The target is mammalian glutaredoxin-1.

Target sequence: MAQEFVNCKIQPGKVVVFIKPTCPYCRRAQEILSQLPIKQGLLEFVDITATNHTNEIQDYLQQLTGARTVPRVFIGKDCIGGCSDLVSLQQSGELLTRLKQIGALQ

Starting minibinder sequence: SIDYRKLMIEMYNLHKPYFEKAGESPRARKALKQMEDIVEEYLKQPEDPKNERKIFKKEDQRIAEVHDKYDQEIEEANNQ

The two are predicted to dock like this:
Amino acid sequence: MAQEFVNCKIQPGKVVVFIKPTCPYCRRAQEILSQLPIKQGLLEFVDITATNHTNEIQDYLQQLTGARTVPRVFIGKDCIGGCSDLVSLQQSGELLTRLKQIGALQ
Amino acid sequence: SIDYRKLMIEMYNLHKPYFEKAGESPRARKALKQMEDIVEEYLKQPEDPKNERKIFKKEDQRIAEVHDKYDQEIEEANNQ
């Protein structure tokens, strides 16, 4: 259930962020990514509270990535980490480079 | 390059209004105090440019874990 939920979302060439809607770090991650010229359909925010299995999803994210906290940011198949990792990539200019490399930019 | 001390303060300030709006809740006050303590601990460390990113990531993850534990405690309370 949780493994299938997470794994079916992660795709090459797509940016997927697992979130909780009320989390301040998640809101910041959404602000950063939503302002970028990412191709339609290649940016998805997955609300892990939309089911009754939030805790199991977070446990699986812990197993898969080393952290259960949200946001959990995937650029293609690579987990880049959480909010501060995304901010660091943005500030260094690496975020746009990675998005271009996976073919996600318009 | 990245100013990790400024970034730590910025990350804390994202959480502060959220937990202040939770108001009089003992759980929310505890969570915010824990985050404040983490930020103070980080800011007291002497500059260490070779390790600053590693130290920042560790402390930022601790802040994220405080919020995660708060969410778990709220969920547990709502199920009783």

Nothing here is measured: all structures and outcomes are computed predictions.

The first step changes binder Tyr18 to Phe and Ile63 to Met. Tyr18, in helix 1, rests on target Pro24, and Ile63, in helix 3, grazes target Tyr25. The binder's predicted grip on the target tightens, and this variant becomes the parent sequence, on which further replacements are made. Both new residues keep the old contacts, so these do not explain the gain. A ring without a hydroxyl may suit the nonpolar proline better, but neither replacement can be credited alone.

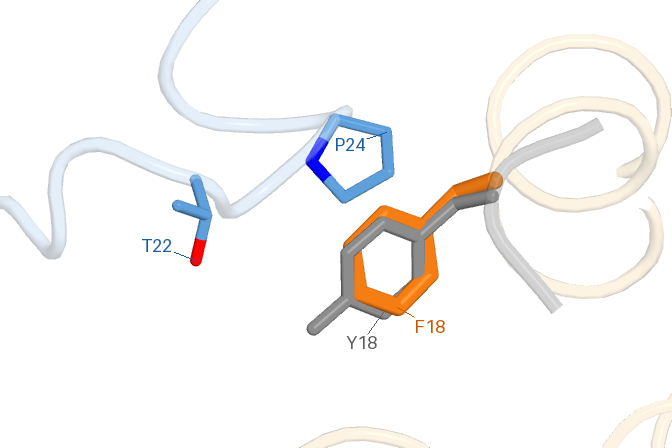
Binder Tyr18 to Phe beside target Thr22 and Pro24, with the old side chain in gray, the new one in orange and the target's residues in blue. The close-ups each come from a single predicted structure, whose polar contacts are dashed; only those that persist from model to model count as bonds in the text.

Next come Met11 to Ala and Phe18 to Leu. Met11, in helix 1, lies against target Tyr25, Cys83 and Ser84, while Phe18 covers target Pro24. The prediction flags a large affinity loss, and the parent sequence stays. Ala11 reaches only Tyr25, and Leu18 hardly meets Pro24. Both replacements remove nonpolar surface, probably leaving the interface poorly filled.

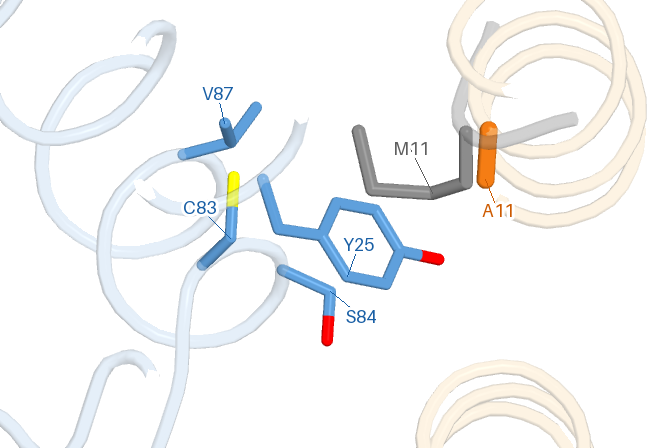
Binder Met11 to Ala, with target Tyr25, Cys83, Ser84 and Val87.

Leu7 to Phe is paired with Phe18 to Asn. Leu7, in helix 1, sits against target Val87, and Phe18 against target Pro24. Compared with the parent sequence, the predicted binding outcome is a large loss. Phe7 keeps Val87 and adds target Ser84, but Asn18 only brushes target Thr22, Pro24 and Arg27. A small polar amide is likely a poor cover for proline, and the ring at position 7 may also be too bulky.

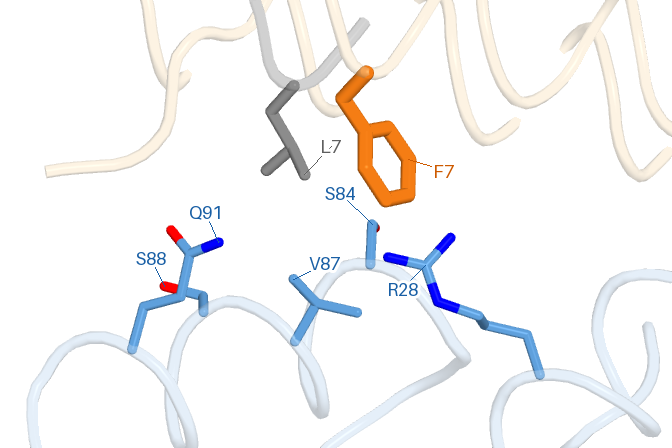
Binder Leu7 to Phe, with target Arg28, Ser84, Val87, Ser88 and Gln91.

The following step makes Asp60 to Asn and His67 to Asp, both in helix 3. Asp60 hydrogen-bonds to target Tyr25 and Ser84, and His67 leans on target Pro24. Predicted outcome: a large loss of affinity. Asn60 keeps the bond to Tyr25 but touches Ser84 without bonding, and Asp67 only skims target Cys23 and Pro24. A neutral amide accepts hydrogen bonds less strongly than a carboxylate, which may matter here, as may the new charge beside the proline.

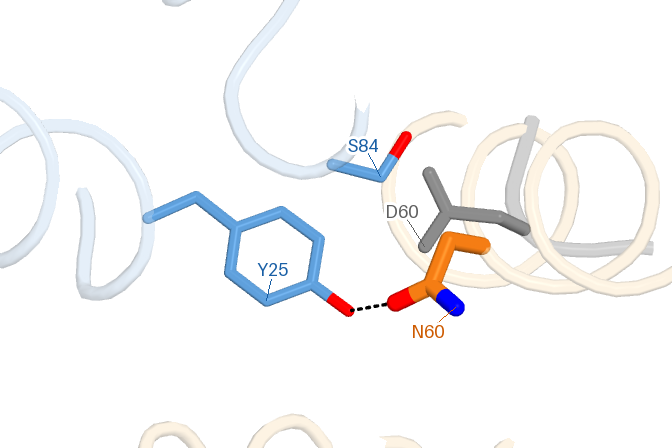
Binder Asp60 to Asn, with target Tyr25 and Ser84.

Further along helix 3, the replacements are Asp68 to Glu and Asp71 to Arg. Asp68 forms a salt bridge with target Arg68, hydrogen-bonds to target Gln58 and touches target Thr69; Asp71 forms a salt bridge with target Lys20. The modelled grip is much loosened. Glu68 gives up its former partners and pairs with Lys20, while Arg71 just grazes target Thr22. This basic patch seems to need acids in the right places, and arginine brings a like charge toward it.

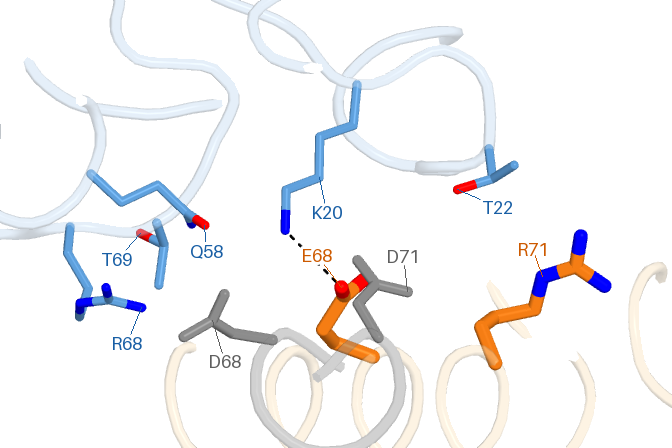
Binder Asp68 to Glu and Asp71 to Arg, with target Lys20, Thr22, Gln58, Arg68 and Thr69.

Asp60 to Glu is tried with Ala64 to Leu. Asp60 bonds to target Tyr25 and Ser84, and Ala64, a turn further along, fits against target Tyr25 and Thr69. The pair is flagged for a large predicted drop in affinity. Glu60 bonds only to Ser84, and Leu64 keeps the alanine's partners. Elsewhere, binder Leu7, Gln61 and His67 lose their contacts with target Val87, Thr69 and Pro24, respectively. The longer side chains may be pushing the binder out of its seat.

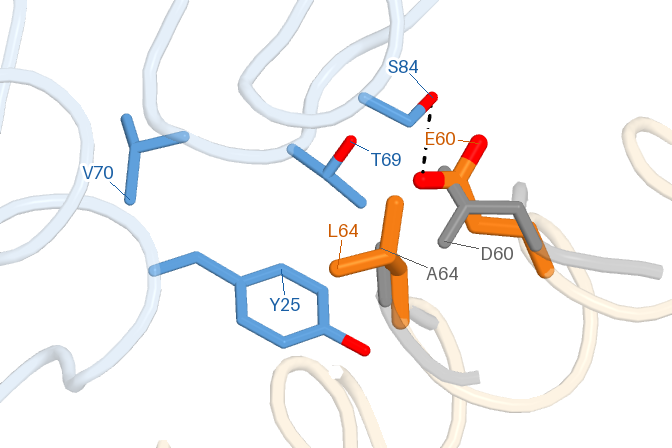
Binder Ala64 to Leu and Asp60 to Glu, with target Tyr25, Thr69, Val70 and Ser84.

Another step combines Asp60 to Ser with Asp71 to Tyr, at the acids that engage target Tyr25 and Ser84, and target Lys20, respectively. Against the parent sequence, the computed result is a heavy loss in binding. Ser60 makes only faint contact with its neighbors on the target. Tyr71 lies along Lys20 and hydrogen-bonds to target Thr22, but cannot form a salt bridge. The new contacts apparently do not make up for removing the two carboxylates.

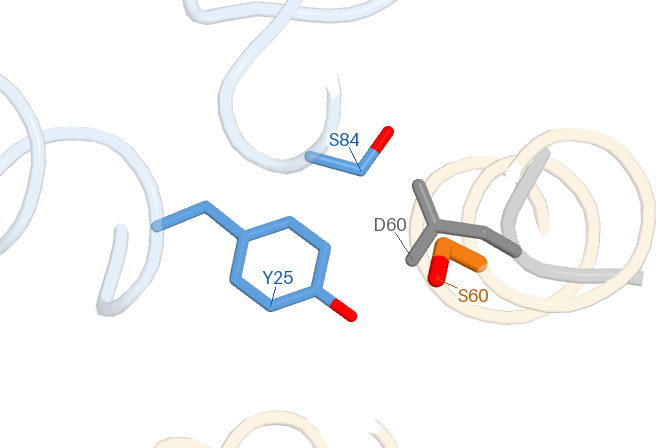
Binder Asp60 to Ser, with target Tyr25 and Ser84.

Met11 to Lys and Asp60 to Leu alter residues that both meet target Tyr25 and Ser84, with Met11 also touching target Cys83. The predicted outcome is a steep fall in affinity. The variant has no reliable placement on the target, so its contacts cannot be read. Plausibly, a charge is unwelcome at the nonpolar position 11, while leucine cannot satisfy the target hydroxyls near position 60.

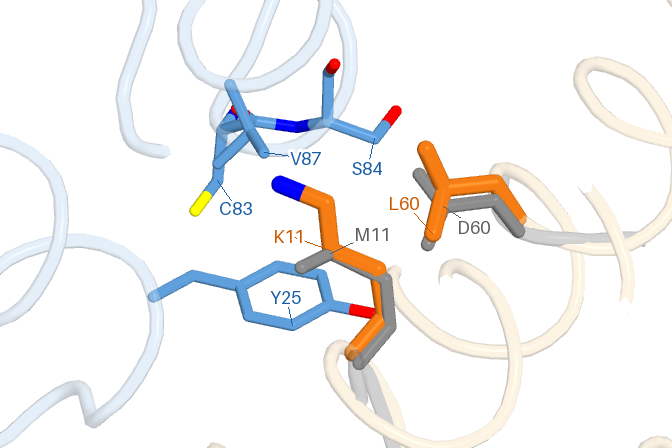
Binder Met11 to Lys and Asp60 to Leu, laid onto the earlier design's pose, with target Tyr25, Cys83, Ser84 and Val87.

Asp3 to Asn changes the binder's opening loop, and Ile74 to Glu changes helix 3. Neither old residue has a lasting contact with the target. The predicted grip stays about as it was, and the parent sequence is kept. The new residues also remain clear of the target, which probably explains why their altered charges matter so little.

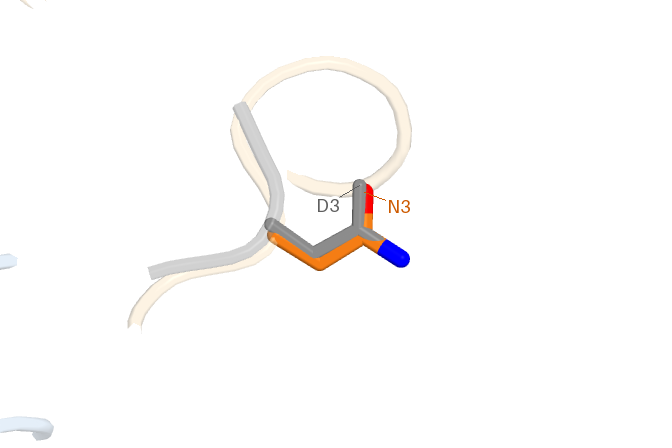
Binder Asp3 to Asn, with no target residue near enough to draw.

Leu14 to Tyr comes with Asp68 to Pro. Leu14, in helix 1, nestles against target Tyr25 and Arg28, and Asp68 engages target Gln58, Arg68 and Thr69. The flag here is a large expected loss of affinity. No dependable binding arrangement emerges. Proline removes the carboxylate and tends to disrupt a helix, while tyrosine may not fit the leucine's space; either could be responsible.

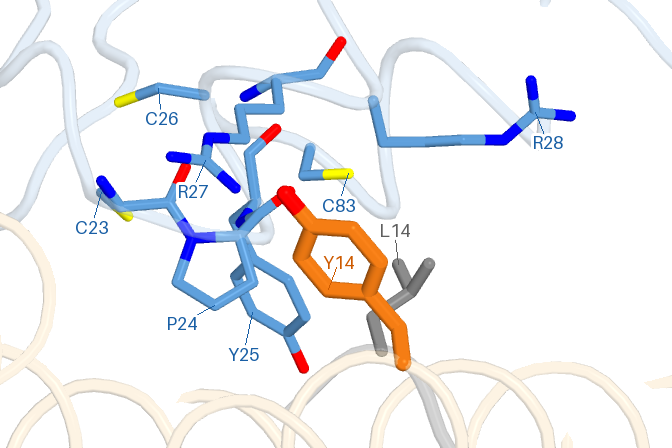
Binder Leu14 to Tyr, laid onto the earlier design's pose, with target Cys23, Pro24, Tyr25, Cys26, Arg27, Arg28 and Cys83.

Leu7 to Phe returns, now with Gln72 to Glu. Leu7 touches target Val87, and Gln72, in helix 3, lightly brushes target Arg68. Relative to the parent sequence, predicted binding suffers a large loss. Phe7 leaves Val87 for target Tyr25, Cys83 and Ser84, and Glu72 makes no stable contact. Binder Met11 loses Ser84, and binder Leu14 loses Tyr25. The ring seems to intrude on its neighbors' space, making it the likelier cause, although it is never tested alone.

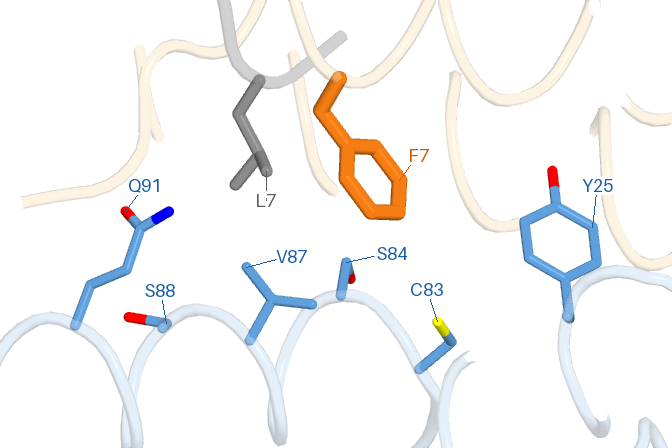
Binder Leu7 to Phe, with target Tyr25, Cys83, Ser84, Val87, Ser88 and Gln91.

The next pair is Leu14 to Ile and Phe56 to Tyr. Leu14 lies against target Tyr25 and Arg28, and Phe56, in helix 3, against target Ser84. Predicted outcome: much lower affinity. Ile14 touches target Pro24 in place of the leucine's partners, while Tyr56 stays on Ser84. Isoleucine branches closer to the backbone and may not fill the same space, though a cost from the added hydroxyl at position 56 cannot be excluded.

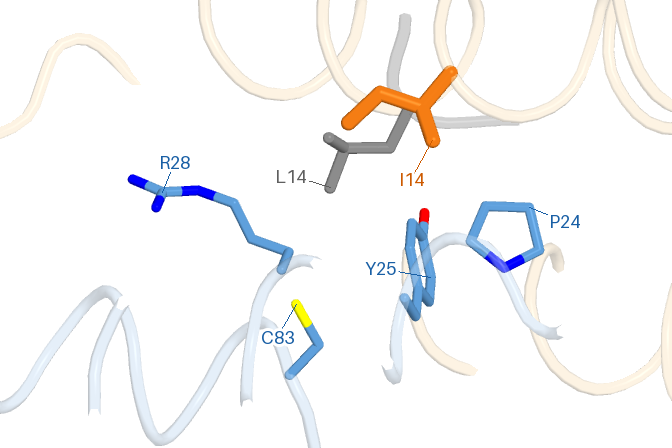
Binder Leu14 to Ile, with target Pro24, Tyr25, Arg28 and Cys83.

His15 to Leu is made together with His67 to Gln. His15, in helix 1, touches target Tyr25, and His67 touches target Pro24. The modelled grip tightens, and this variant becomes the parent sequence. Leu15 spans both Pro24 and Tyr25, while Gln67 only grazes target Cys23 and Pro24. The backbone of binder Met11 gains a hydrogen bond to Tyr25, and binder Glu75 gains a salt bridge with target Lys20; binder Asp60 and Gln61 lose their bonds to Tyr25 and target Thr69, respectively. Better nonpolar cover of the two rings is a plausible reason, but the replacements are not tested separately.

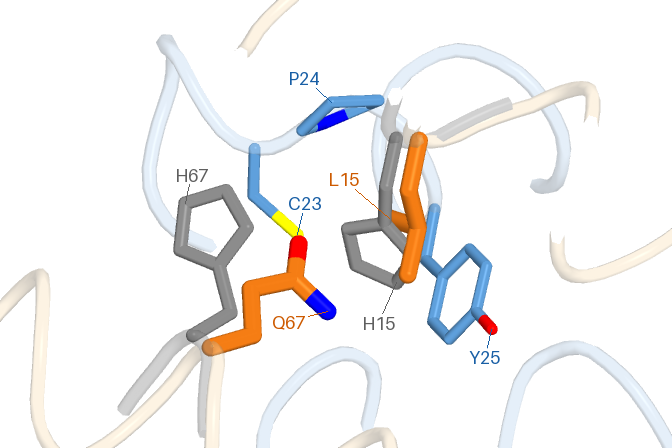
Binder His15 to Leu and His67 to Gln, with target Cys23, Pro24 and Tyr25.

Gly23 to Glu falls in a binder loop and Glu76 to Lys in helix 3, and neither old residue holds on to the target. The prediction flags essentially no effect on affinity, so the parent sequence stands. The new side chains find no regular partner either, suggesting that even a charge reversal is tolerated away from the interface.

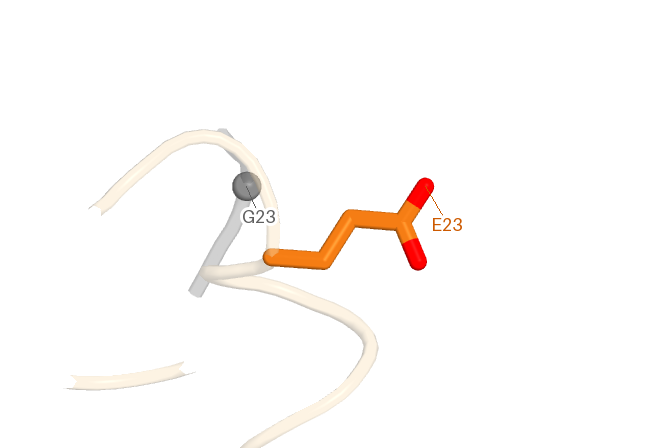
Binder Gly23 to Glu, with the old binder laid onto the new pose and no target residue near enough to draw.

Ala28 to Gly, in helix 2, accompanies Glu65 to Asp, in helix 3. Ala28 is clear of the target, and Glu65 just skims target Thr69. Compared with the parent sequence, the predicted binding outcome is a wash, and neither is carried forward. Gly28 stays clear, and Asp65 keeps the faint contact. Binder Gln61 regains its bond to Thr69 as binder Glu75 loses target Lys20, so these interactions may be minor or may offset each other.

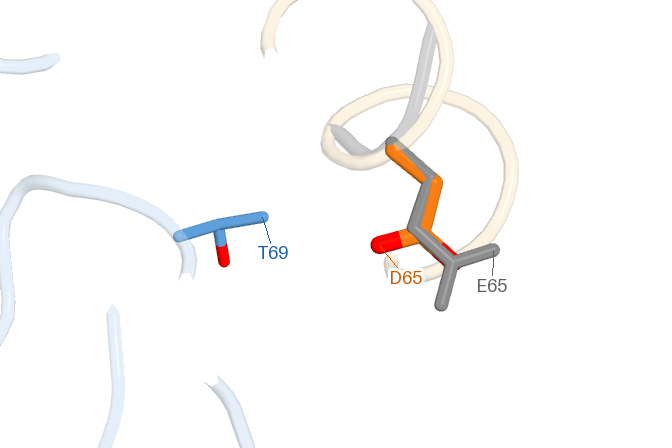
Binder Glu65 to Asp, with target Thr69.

Leu15 to Tyr and Phe18 to Tyr change the residues over target Pro24, of which Leu15 also touches target Tyr25. The predicted outcome is a loss of affinity. Tyr15 keeps both partners, and Tyr18 meets target Thr22 as well as Pro24. Binder Asp60 and Gln61 recover their earlier hydrogen bonds, while the Met11 backbone bond and the Glu75 salt bridge disappear. In line with the first step, this patch seems to prefer purely nonpolar side chains.

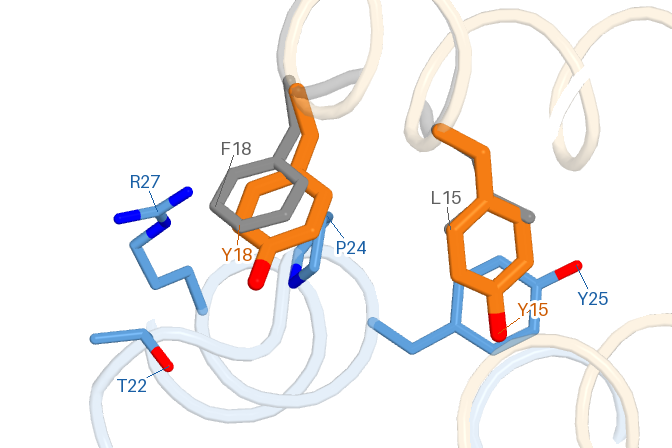
Binder Leu15 to Tyr and Phe18 to Tyr, with target Thr22, Pro24, Tyr25 and Arg27.

Glu65 to Asp is tried again, with Gln45 to Leu. Glu65 brushes target Thr69, and Gln45 sits in a loop without lasting target contact. The expected grip is about unchanged, and the parent sequence remains. Leu45 finds no partner, Asp65 still brushes Thr69, and the same exchange of the Glu75 salt bridge for the Gln61 bond occurs. The length of the acid at this edge position appears unimportant.

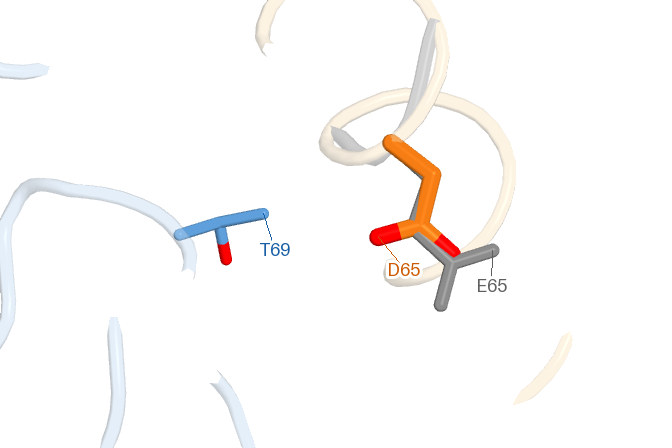
Binder Glu65 to Asp, with target Thr69.

Ala64 to His and Glu65 to Gln alter neighbors facing target Thr69, which Ala64 touches closely and Glu65 only lightly. They are flagged for a predicted affinity loss. His64 reaches target Tyr25 as well as Thr69, and Gln65 remains marginal, but binder Asp71 loses its salt bridge with target Lys20. As with leucine earlier, extra bulk at position 64 may shift the helix, though the lost charge at position 65 could contribute.

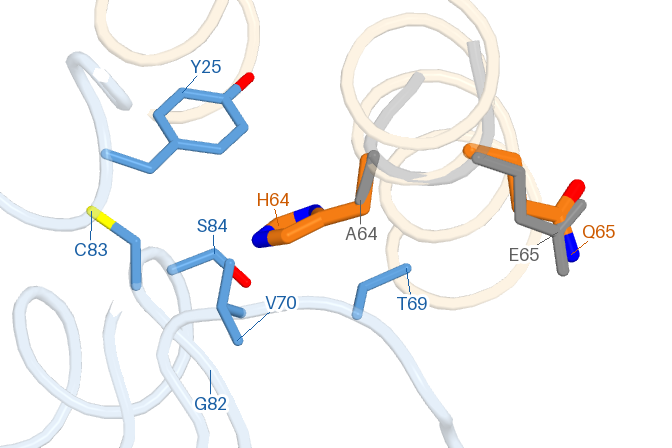
Binder Ala64 to His and Glu65 to Gln, with target Tyr25, Thr69, Val70, Gly82, Cys83 and Ser84.

Met11 to Asp is paired with Glu65 to Tyr. Met11 lies against target Tyr25, Cys83 and Ser84 and bonds to Tyr25 through its backbone; Glu65 grazes target Thr69. Against the parent sequence, computed binding shows a large loss. Asp11 abandons the methionine's contacts for a salt bridge with target Arg28, while Tyr65 still only grazes Thr69. An ion pair probably cannot replace the nonpolar filling, a reading that also fits the alanine and lysine variants at position 11.

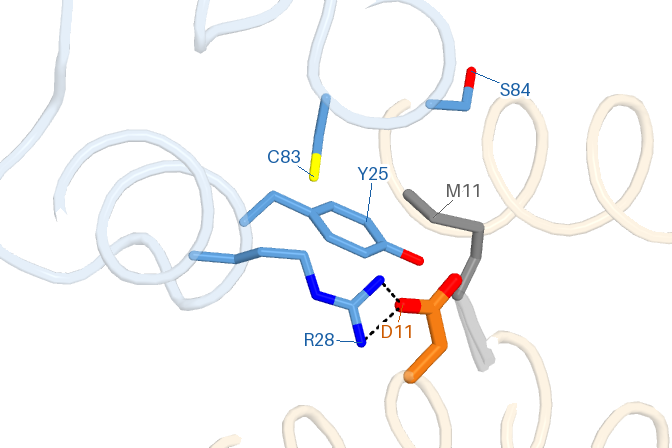
Binder Met11 to Asp, with target Tyr25, Arg28, Cys83 and Ser84.

The best design overall carries Tyr18 to Phe, Ile63 to Met, His15 to Leu and His67 to Gln. It is predicted to bind far better than the starting design, with a confidently modelled interface.

Final sequence: SIDYRKLMIEMYNLLKPFFEKAGESPRARKALKQMEDIVEEYLKQPEDPKNERKIFKKEDQRMAEVQDKYDQEIEEANNQ

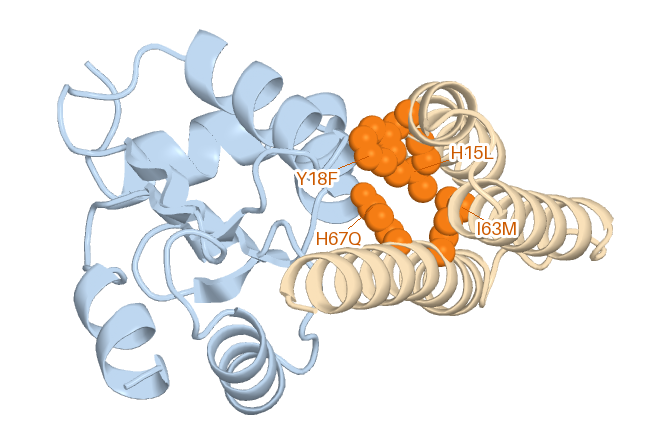
The final complex, with the target in pale blue, the binder in pale orange and the side chains that differ from the start as orange spheres.

The predictions favor a nonpolar face on binder helix 1, centered on target Pro24 and Tyr25. Binder Met11 fills the space by target Tyr25, Cys83 and Ser84, Leu14 meets Tyr25 and Arg28, Leu15 spans Pro24 and Tyr25, Phe18 covers Pro24, and Leu7 meets Val87. On helix 3, they favor short acids: Asp60 at target Ser84, Asp68 at target Gln58 and Arg68, and Asp71 at target Lys20. A small Ala64 suits target Thr69, and Phe56 rests on Ser84. Binder Ile2, Glu10 and Lys57 also engage target Ser88, Gln91 and Asp85, respectively, but their importance is untested.

Because replacements come in pairs, the cautions for single positions are inferences. The predictions disfavor a small or charged residue at binder position 11, extra bulk at 7 or 64, a different shape at 14, tyrosine at 15 and 18, a smaller side chain at 18, and exchanging the aspartates at 60, 68 and 71, even for glutamate at 60 or 68. The replacements tried away from the interface leave predicted affinity about the same.